The target was a DUF4180 domain-containing protein from the Terrabacteria group.

Target sequence: MELKVVEKNKQRIVEVLSSEVVIKTPQDALDLIAEVGGYEANGVILQEHHFTPDFFELRSGVAGEILLKFSNYRVKMAVIGQFEKYKSNSLRAFIRESNRGREVFFVPDRETAISKIAG

Starting nanobody (VHH), numbered sequentially along the chain: EVQLVESGGGVVQPGRSLRLSCAASGFTLSDSIMSWVRQAPGKGLEWIGDINRKGNTYYNPSLKSLVTISRDDSTNTLYLQMNSLRAEDTAIYYCAKILFIDNLIKRLWGKGTLVTVSS

In silico complex, binder last:
């Protein structure tokens, strides 16, 4: 797993570069949060495929547990993906509500991810 | 009782290499994220790098080519290899264990070892 630092509006953002799943459990999220802190960054950019598929099954509870860690440790997160492919009404509502907040964003591209974290 | 004891510091000439050790007791190194941090005279703390539970290493970009962090699980010892030492590398070097307590990231510090780079 490679970490790239991006700077925008005097903020540091860590971009995760990996072809594999990197977050399966809340502990994986805590590990990443600590690594982001080492770079003195306030946000992290991930891609949809960096998460275990259970993350996008709301009844699994995985998303709630993981997002709670980012909220508790005050690290913003943007997830890049094509989320229109998901048909569940509950998941679509969850994504919409997350995008209305200021902590976790589900976005279509990297430029939007940077703008949402740094904006 | 958790303890971290750094060793291997001393006076070295510019251009030399030095390996610092951090002996850990009271916990297993591979169950934690470990950091190396230094403090030069009259300056703040400078993050050198981390090693995570999976053995992945992440470095301060300004030091990346000069340092290597490694871990020996059989001796529960963390290492910092430093190459091509310069006067500005004079500092107290600390290892630290990363802790997640009460929604805060805290560090359990070792006692430090002094490295003086001088001709």
């Amino acid at each position: 797993m490679e970490l790239k630092v991006v700077e925008k509006n005097k903020q540091r953002i860590v971009e995760v570069l990996s072809s594999e799943v990197v977050i399966k459990t809340p502990q994986d999220a805590l590990d990443l949060i600590a690594e982001v802190g080492g770079y003195e960054a306030n946000g992290v950019i991930l891609q949809e495929h960096h998460f275990t598929p259970d993350f996008f099954e709301l009844r699994s509870g995985v998303a709630g547990e993981i997002l709670l860690k980012f909220s508790n440790y005050r690290v913003k997160m943007a997830v890049i993906g094509q989320f229109e492919k998901y048909k569940s009404n509950s998941l679509r509502a969850f994504i919409r509500e997350s995008n209305r907040g200021r902590e976790v964003f589900f976005v279509p591209d990297r430029e939007t991810a940077i703008s949402k974290i740094a904006g | 009782e958790v303890q971290l004891v750094e060793s291997g510091g001393g006076v070295v000439q510019p251009g030399r290499s030095l390996r610092l050790s951090c002996a850990a007791s009271g916990f297993t190194l591979s169950d934690s994220i470990m950091s190396w941090v230094r403090q030069a005279p009259g300056k703040g703390l400078e993050w050198i790098g981390d090693i995570n539970r999976k053995g992945n290493t992440y470095y301060n970009p300004s030091l990346k080519s000069l340092v290597t962090i490694s871990r020996d699980d059989s001796t529960n010892t963390l290492y910092l290899q430093m190459n091509s030492l310069r006067a500005e590398d004079t500092a107290i070097y600390y290892c630290a264990k990363i802790l997640f307590i009460d929604n805060l990231i805290k560090r359990l510090w070792g006692k430090g070892t002094l490295v003086t780079v001088s001709s």

All structures and binding outcomes below were computational predictions, and none was measured.

## Trial 1: positions 57, 99 and 105

The binder received three mutations: T to I at position 57 in CDR2, and L to D at position 99 and I to V at position 105 in CDR3. T57 and L99 had no steady target contact, while I105 lay against target I33 and Y73.

The variant was inferior to the starting design by the score and was dropped. It could not be placed confidently on the target. A shorter side chain at 105 or a new charge at 99 may have unsettled CDR3, but their effects were not separable.

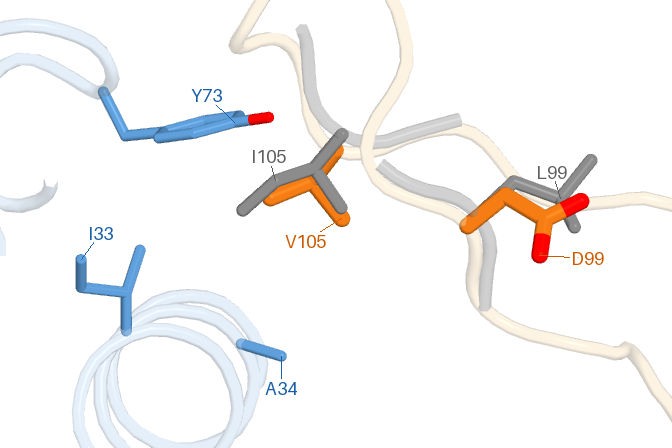
I to V at position 105 and L to D at position 99, overlaid on the earlier pose, with old side chains gray, new ones orange, and target I33, A34 and Y73 blue. Throughout, dashed lines are the polar contacts of just the one model drawn; the discussion ignores those that don't recur across predictions.

## Trial 2: position 53

The mutation was R to Q at position 53 in CDR2. The arginine had touched target Q27 and formed salt bridges with target D28 and D31.

The change was predicted to be harmless but brought no gain, so the starting design stayed. Binder Q53 had no steady contact, and the nanobody took a different pose. The tie therefore did not show that the salt bridges were dispensable in the original pose.

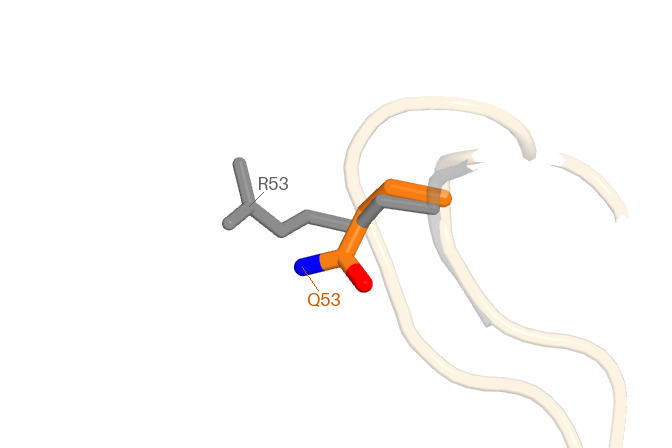
R to Q at position 53, with the old binder overlaid on the new pose.

## Trial 3: position 105

I to M at position 105 replaced the CDR3 isoleucine that rested on the target's helical residues I33 and Y73.

The result was a large predicted gain, and this became the best design so far. Binder M105 packed against target A34. Methionine is longer and more flexible than the branched isoleucine, and it probably fitted this hydrophobic surface more comfortably.

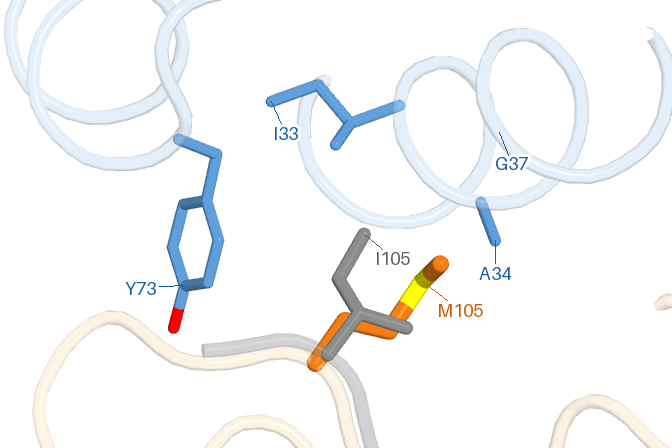
I to M at position 105, with target I33, A34, G37 and Y73.

## Trial 4: positions 33, 59 and 105

This trial combined I to N at position 33 in CDR1, Y to I at position 59 in CDR2, and M to V at position 105. Binder I33 had contacted target D31 and A34, Y59 had grazed target Y39, and M105 had met target A34.

Together they were predicted to weaken binding greatly, and none was kept. No reliable pose emerged. Making one hydrophobic contact polar while shortening another plausibly stripped the packing around target A34.

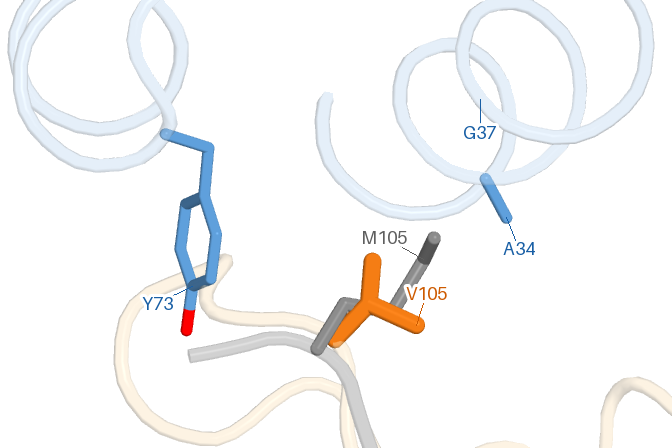
M to V at position 105, overlaid on the earlier pose, with target A34, G37 and Y73.

## Trial 5: position 100

F to H at position 100 changed the CDR3 ring that sat against target L30, A34 and Y73.

This single mutation gave a large predicted loss and was discarded. The binder's placement became uncertain. Histidine is smaller and more polar than phenylalanine, and likely made a poor partner for this largely nonpolar patch.

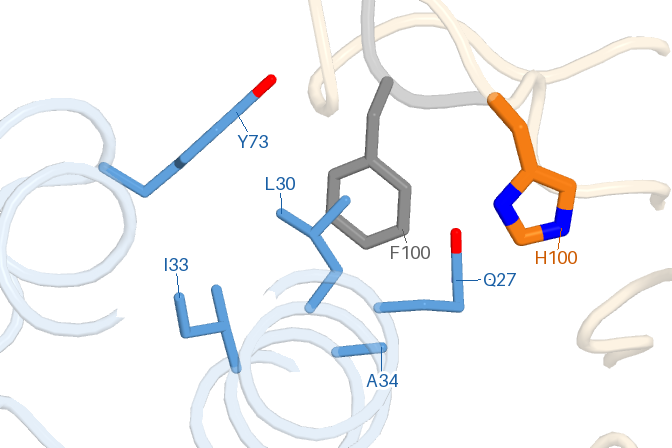
F to H at position 100, overlaid on the earlier pose, with target residues including L30, A34 and Y73.

## Trial 6: positions 101, 102 and 105

CDR3 took I to E at position 101, D to N at position 102, and M to I at position 105. Binder I101 had brushed target Y73, D102 had no steady partner, and M105 had touched target A34.

By the score, the variant was far inferior to the best design so far, which stayed. The pose shifted, none of the new residues held a steady contact, and binder D50 lost contact with target E35. Undoing the methionine probably contributed, given trial 3, and a charge at 101 may have added to the cost.

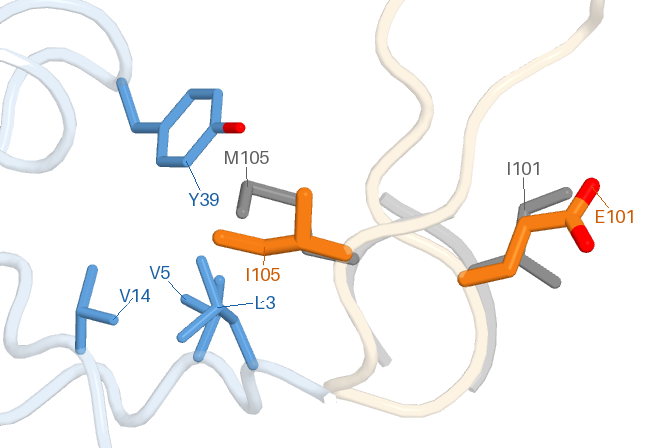
M to I at position 105 and I to E at position 101, with the old binder overlaid on the new pose and target L3, V5, V14 and Y39.

## Trial 7: position 100

F to Y at position 100 added a hydroxyl to the binder ring that contacted target L30, A34 and Y73.

It was predicted to be very harmful, and F100 was retained. The complex could not be modelled with confidence. The hydroxyl may have lacked room or a hydrogen-bond partner. Taken with the histidine result, this suggested a site that disfavored polar rings.

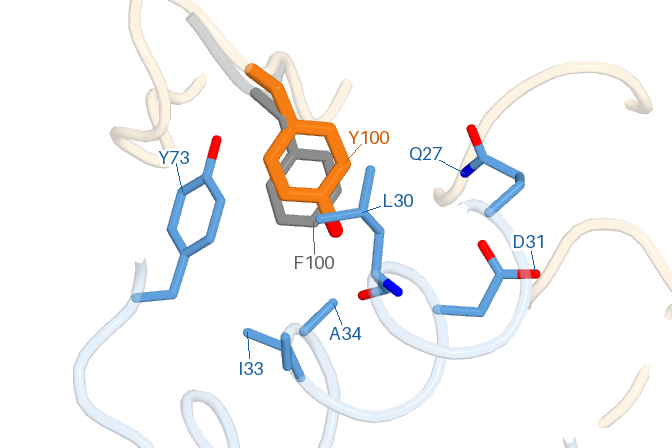
F to Y at position 100, overlaid on the earlier pose, with target residues including L30, D31, A34 and Y73.

## Trial 8: positions 33, 53 and 100

Each CDR received a mutation: I to V at position 33, R to Y at position 53, and F to Y at position 100. Binder I33 had touched target D31 and A34. R53 had met target Q27 and paired with D28 and D31, while F100 had covered target L30, A34 and Y73.

A large predicted loss followed, and the set was dropped. No dependable pose was found. Tyrosine at 100 had been very costly alone, so little could be learned about the other two mutations.

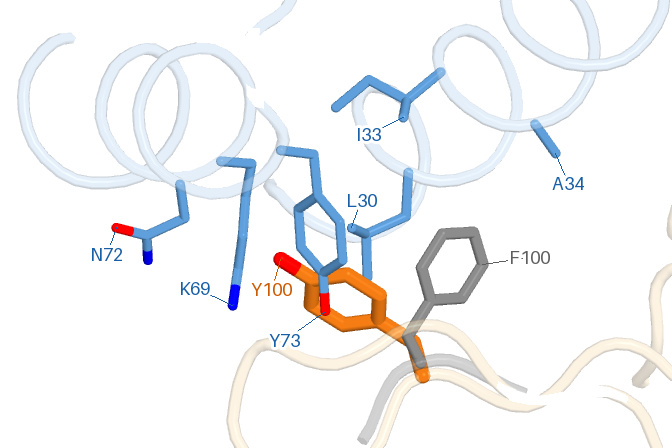
F to Y at position 100, overlaid on the earlier pose, with target residues including L30, A34, N72 and Y73.

## Trial 9: position 104

L to G at position 104 removed a CDR3 side chain that only skimmed target Y73.

The mutation was predicted to weaken binding and was not kept. Binder G104 still grazed target Y73, so the contacts did not explain the loss. Glycine frees the backbone and may have loosened the loop carrying F100 and M105.

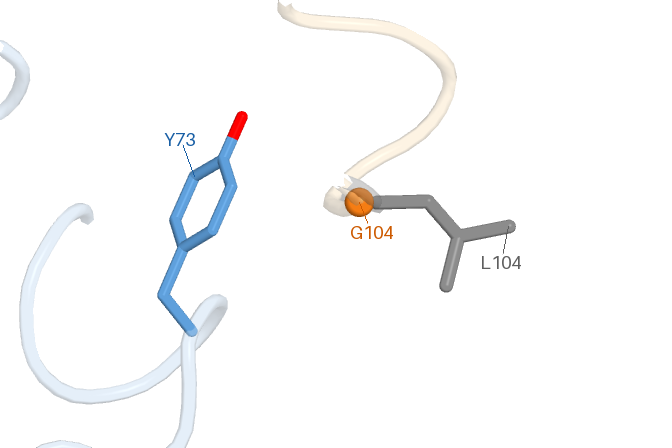
L to G at position 104, with target Y73.

## Trial 10: positions 50, 53 and 103

The mutations were D to S at position 50 and R to K at position 53 in CDR2, with N to L at position 103 in CDR3. Binder D50 had lain against target E35, a like charge. R53 had engaged target Q27, D28 and D31, and N103 had hydrogen-bonded to target N72.

The combination was far inferior by the score and was set aside. Its pose was unresolved. Leucine's side chain cannot hydrogen-bond, and lysine pairs with carboxylates differently from arginine. Either could have outweighed any relief of repulsion at 50.

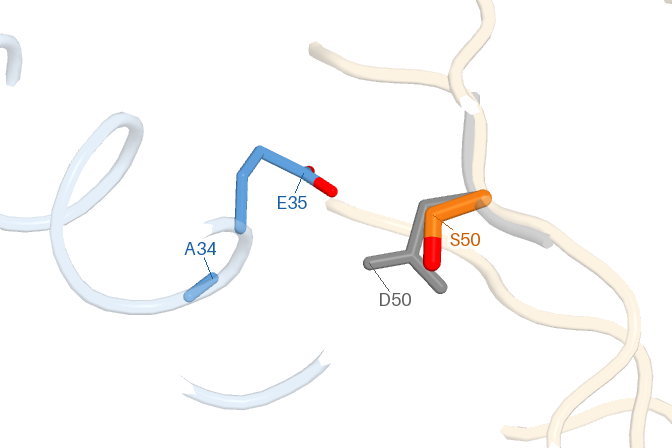
D to S at position 50, overlaid on the earlier pose, with target A34 and E35.

## Trial 11: positions 31, 59 and 102

The binder received D to S at position 31 in CDR1, Y to L at position 59, and D to N at position 102. Neither aspartate had a steady target contact, and Y59 had only brushed target Y39.

The set was predicted to strengthen binding, and all three mutations joined M105 in the best design so far. Binder S31 and N102 made no steady contact and L59 still grazed target Y39, so their contacts offered no explanation. Shedding two negative charges may have eased longer-range repulsion from target D28, D31 and E35, although no single mutation could be credited.

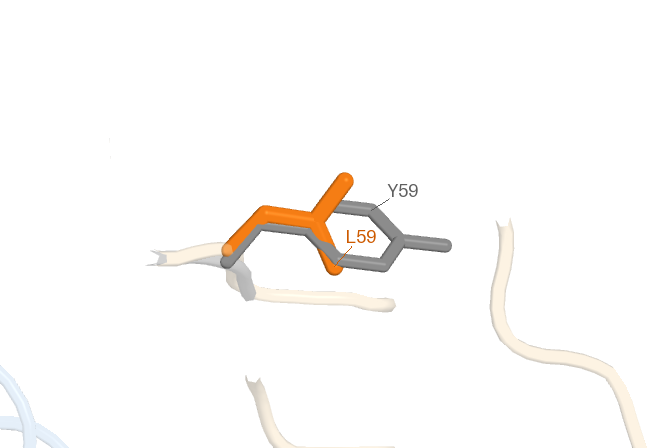
Y to L at position 59 of the binder.

## Trial 12: position 58

Y to W at position 58 replaced a CDR2 tyrosine that hydrogen-bonded to the backbone of target M1 and nestled against target L3, E35 and Y39.

The predicted loss was large, and Y58 stayed. Tryptophan touched target M1, L3 and E35 but lacked the hydrogen bond and the Y39 contact. Binder F100 also lost its contact with target A34. The bulkier ring, with no hydroxyl, probably disturbed the fit beyond its own site.

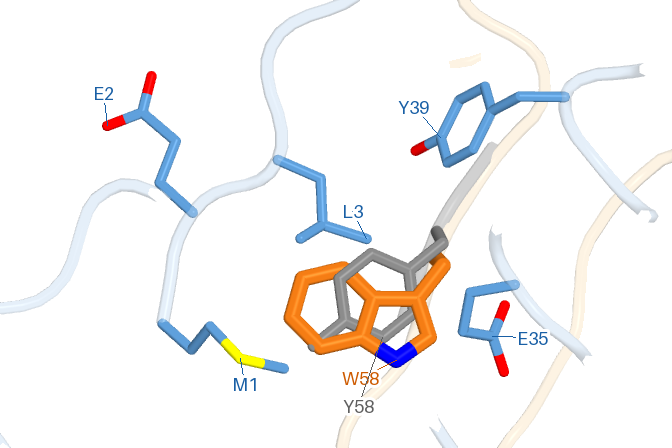
Y to W at position 58, with target M1, E2, L3, E35 and Y39.

## Trial 13: position 104

L to I at position 104 altered the branching of a binder side chain in marginal contact with target Y73.

The variant was about level by the score, and L104 was retained. Isoleucine made the same glancing contact. Beside the glycine result, this suggested that aliphatic bulk or backbone restraint mattered more here than exact shape.

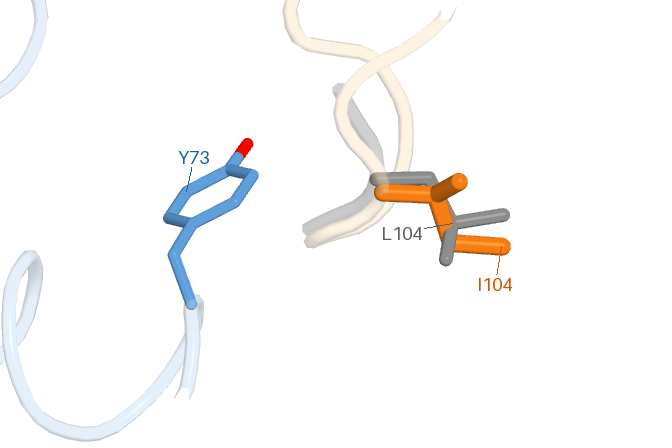
L to I at position 104, with target Y73.

## Trial 14: positions 33, 58 and 105

This trial made I to V at position 33, Y to Q at position 58, and M to T at position 105. In the best design so far, binder I33 touched target D31, Y58 engaged target M1, L3, E35 and Y39, and M105 reached target Y73 as well as A34.

The mutations were predicted to be very harmful and were discarded. No trustworthy pose resulted. Replacing both an aromatic ring and methionine with smaller polar groups probably removed packing from two parts of the interface.

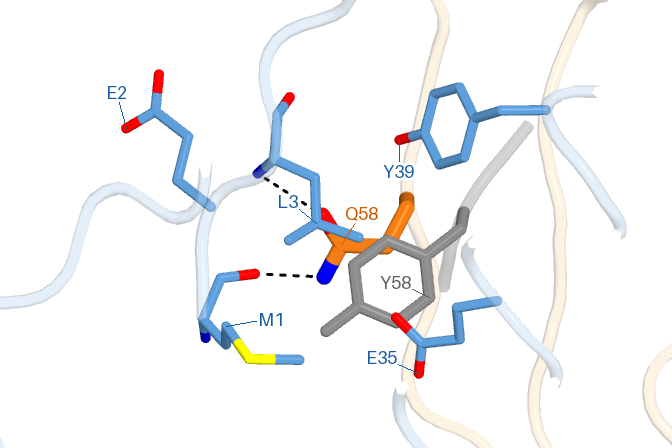
Y to Q at position 58, with target M1, E2, L3, E35 and Y39.

## Trial 15: positions 50, 59 and 105

D to I at position 50 came with L to F at position 59 and M to Q at position 105. Binder D50 had pressed against the similarly charged target E35, L59 had skimmed target Y39, and M105 had rested on target A34 and Y73.

The variant was far inferior by the score and was not carried forward. Binder I50 packed against target A34 and E35, and F59 grazed target Y39. Elsewhere, binder I33 gained contact with target A34, N52 a hydrogen bond to target E35, and K54 a salt bridge with target D28. Binder Q105, however, only brushed target I33, A34 and Y73. Looser hydrophobic packing there may have outweighed the added contacts, though it was not isolated.

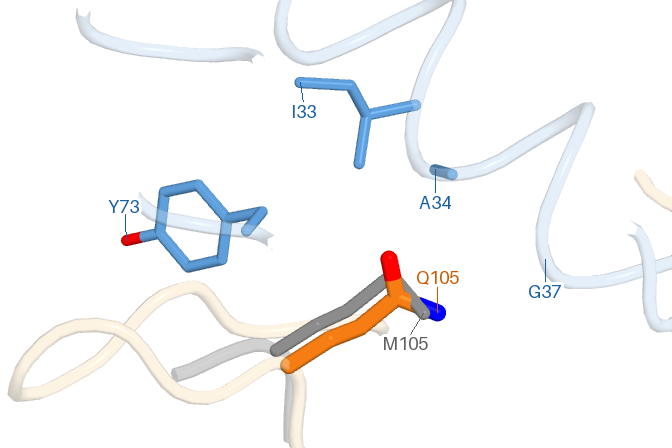
M to Q at position 105, with target I33, A34, G37 and Y73.

## Trial 16: positions 53, 59 and 104

The binder took R to K at position 53, L to Y at position 59, and L to F at position 104. R53 had touched target Q27 and formed a salt bridge with target D31. L59 and L104 had lightly contacted target Y39 and Y73, respectively.

These changes were predicted to weaken binding sharply and were dropped. The binder had no well-defined placement, leaving the cause unclear. Lysine's shorter reach, crowding at 104, or the partial reversal of trial 11 could each have contributed.

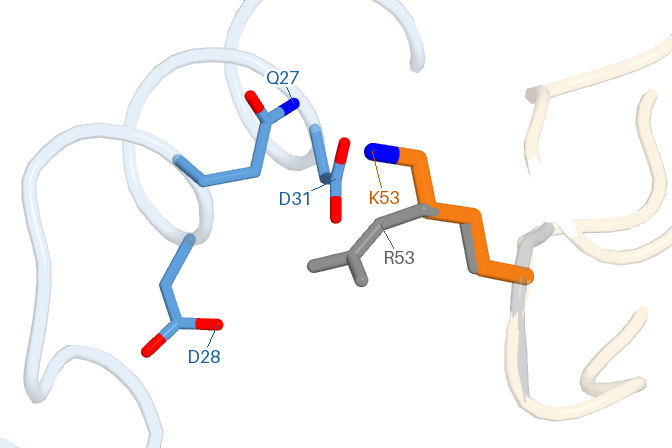
R to K at position 53, with target Q27, D28 and D31.

## Trial 17: positions 53, 100 and 101

The mutations were R to Q at position 53, F to I at position 100, and I to V at position 101. Binder R53 had engaged target Q27 and D31, F100 had lain on target L30, A34 and Y73, and I101 had grazed target Y73.

The outcome was a large predicted loss, and none was kept. The pose could not be established. Glutamine at 53 had been tolerated in the starting design, so losing the ring at 100 seemed the likelier cause, though this remained unproven.

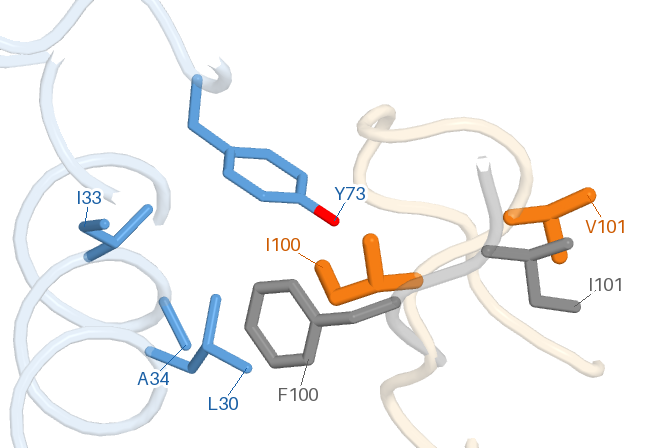
F to I at position 100 and I to V at position 101, overlaid on the earlier pose, with target L30, I33, A34 and Y73.

## The final design

The overall best design came from trial 11: EVQLVESGGGVVQPGRSLRLSCAASGFTLSSSIMSWVRQAPGKGLEWIGDINRKGNTYLNPSLKSLVTISRDDSTNTLYLQMNSLRAEDTAIYYCAKILFINNLMKRLWGKGTLVTVSS

It carried D to S at position 31, Y to L at position 59, D to N at position 102, and I to M at position 105. It was far superior to the start by the score, and its interface was predicted with confidence.

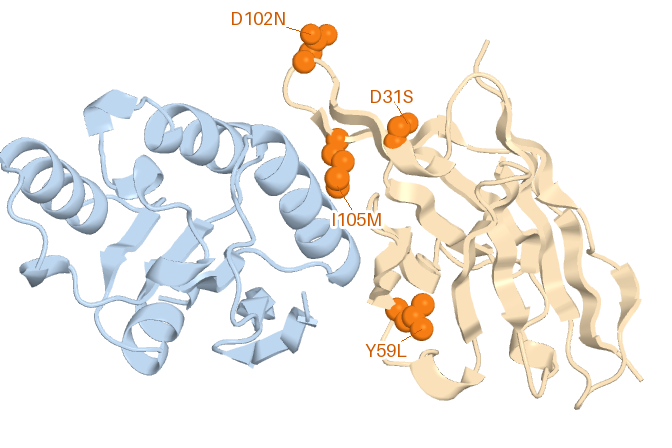
The whole final complex, with the target pale blue, the binder pale orange, and side chains that differ from the start as orange spheres.

## What the predictions favored

The predictions favored a binder that covered the target's helical patch of L30, A34 and Y73 with nonpolar CDR3 side chains: phenylalanine at 100 and flexible methionine at 105. They also favored tyrosine at binder position 58, which combined ring packing with a hydrogen bond to the backbone of target M1.

Around these, binder W47 and P61 rested on target Y39, binder I33 and R53 met target D31, and binder N103 hydrogen-bonded to target N72. Their individual importance was less certain, and glutamine at 53 scored about the same in a different pose. Leucine or isoleucine suited position 104. Less negative charge at binder positions 31 and 102 may have helped, although that gain came together with leucine at 59.

The changes to avoid were polar rings at 100, tryptophan at 58, glycine at 104 and probably branched or polar residues at 105. Added contacts elsewhere did not rescue a variant that had lost close packing at 105.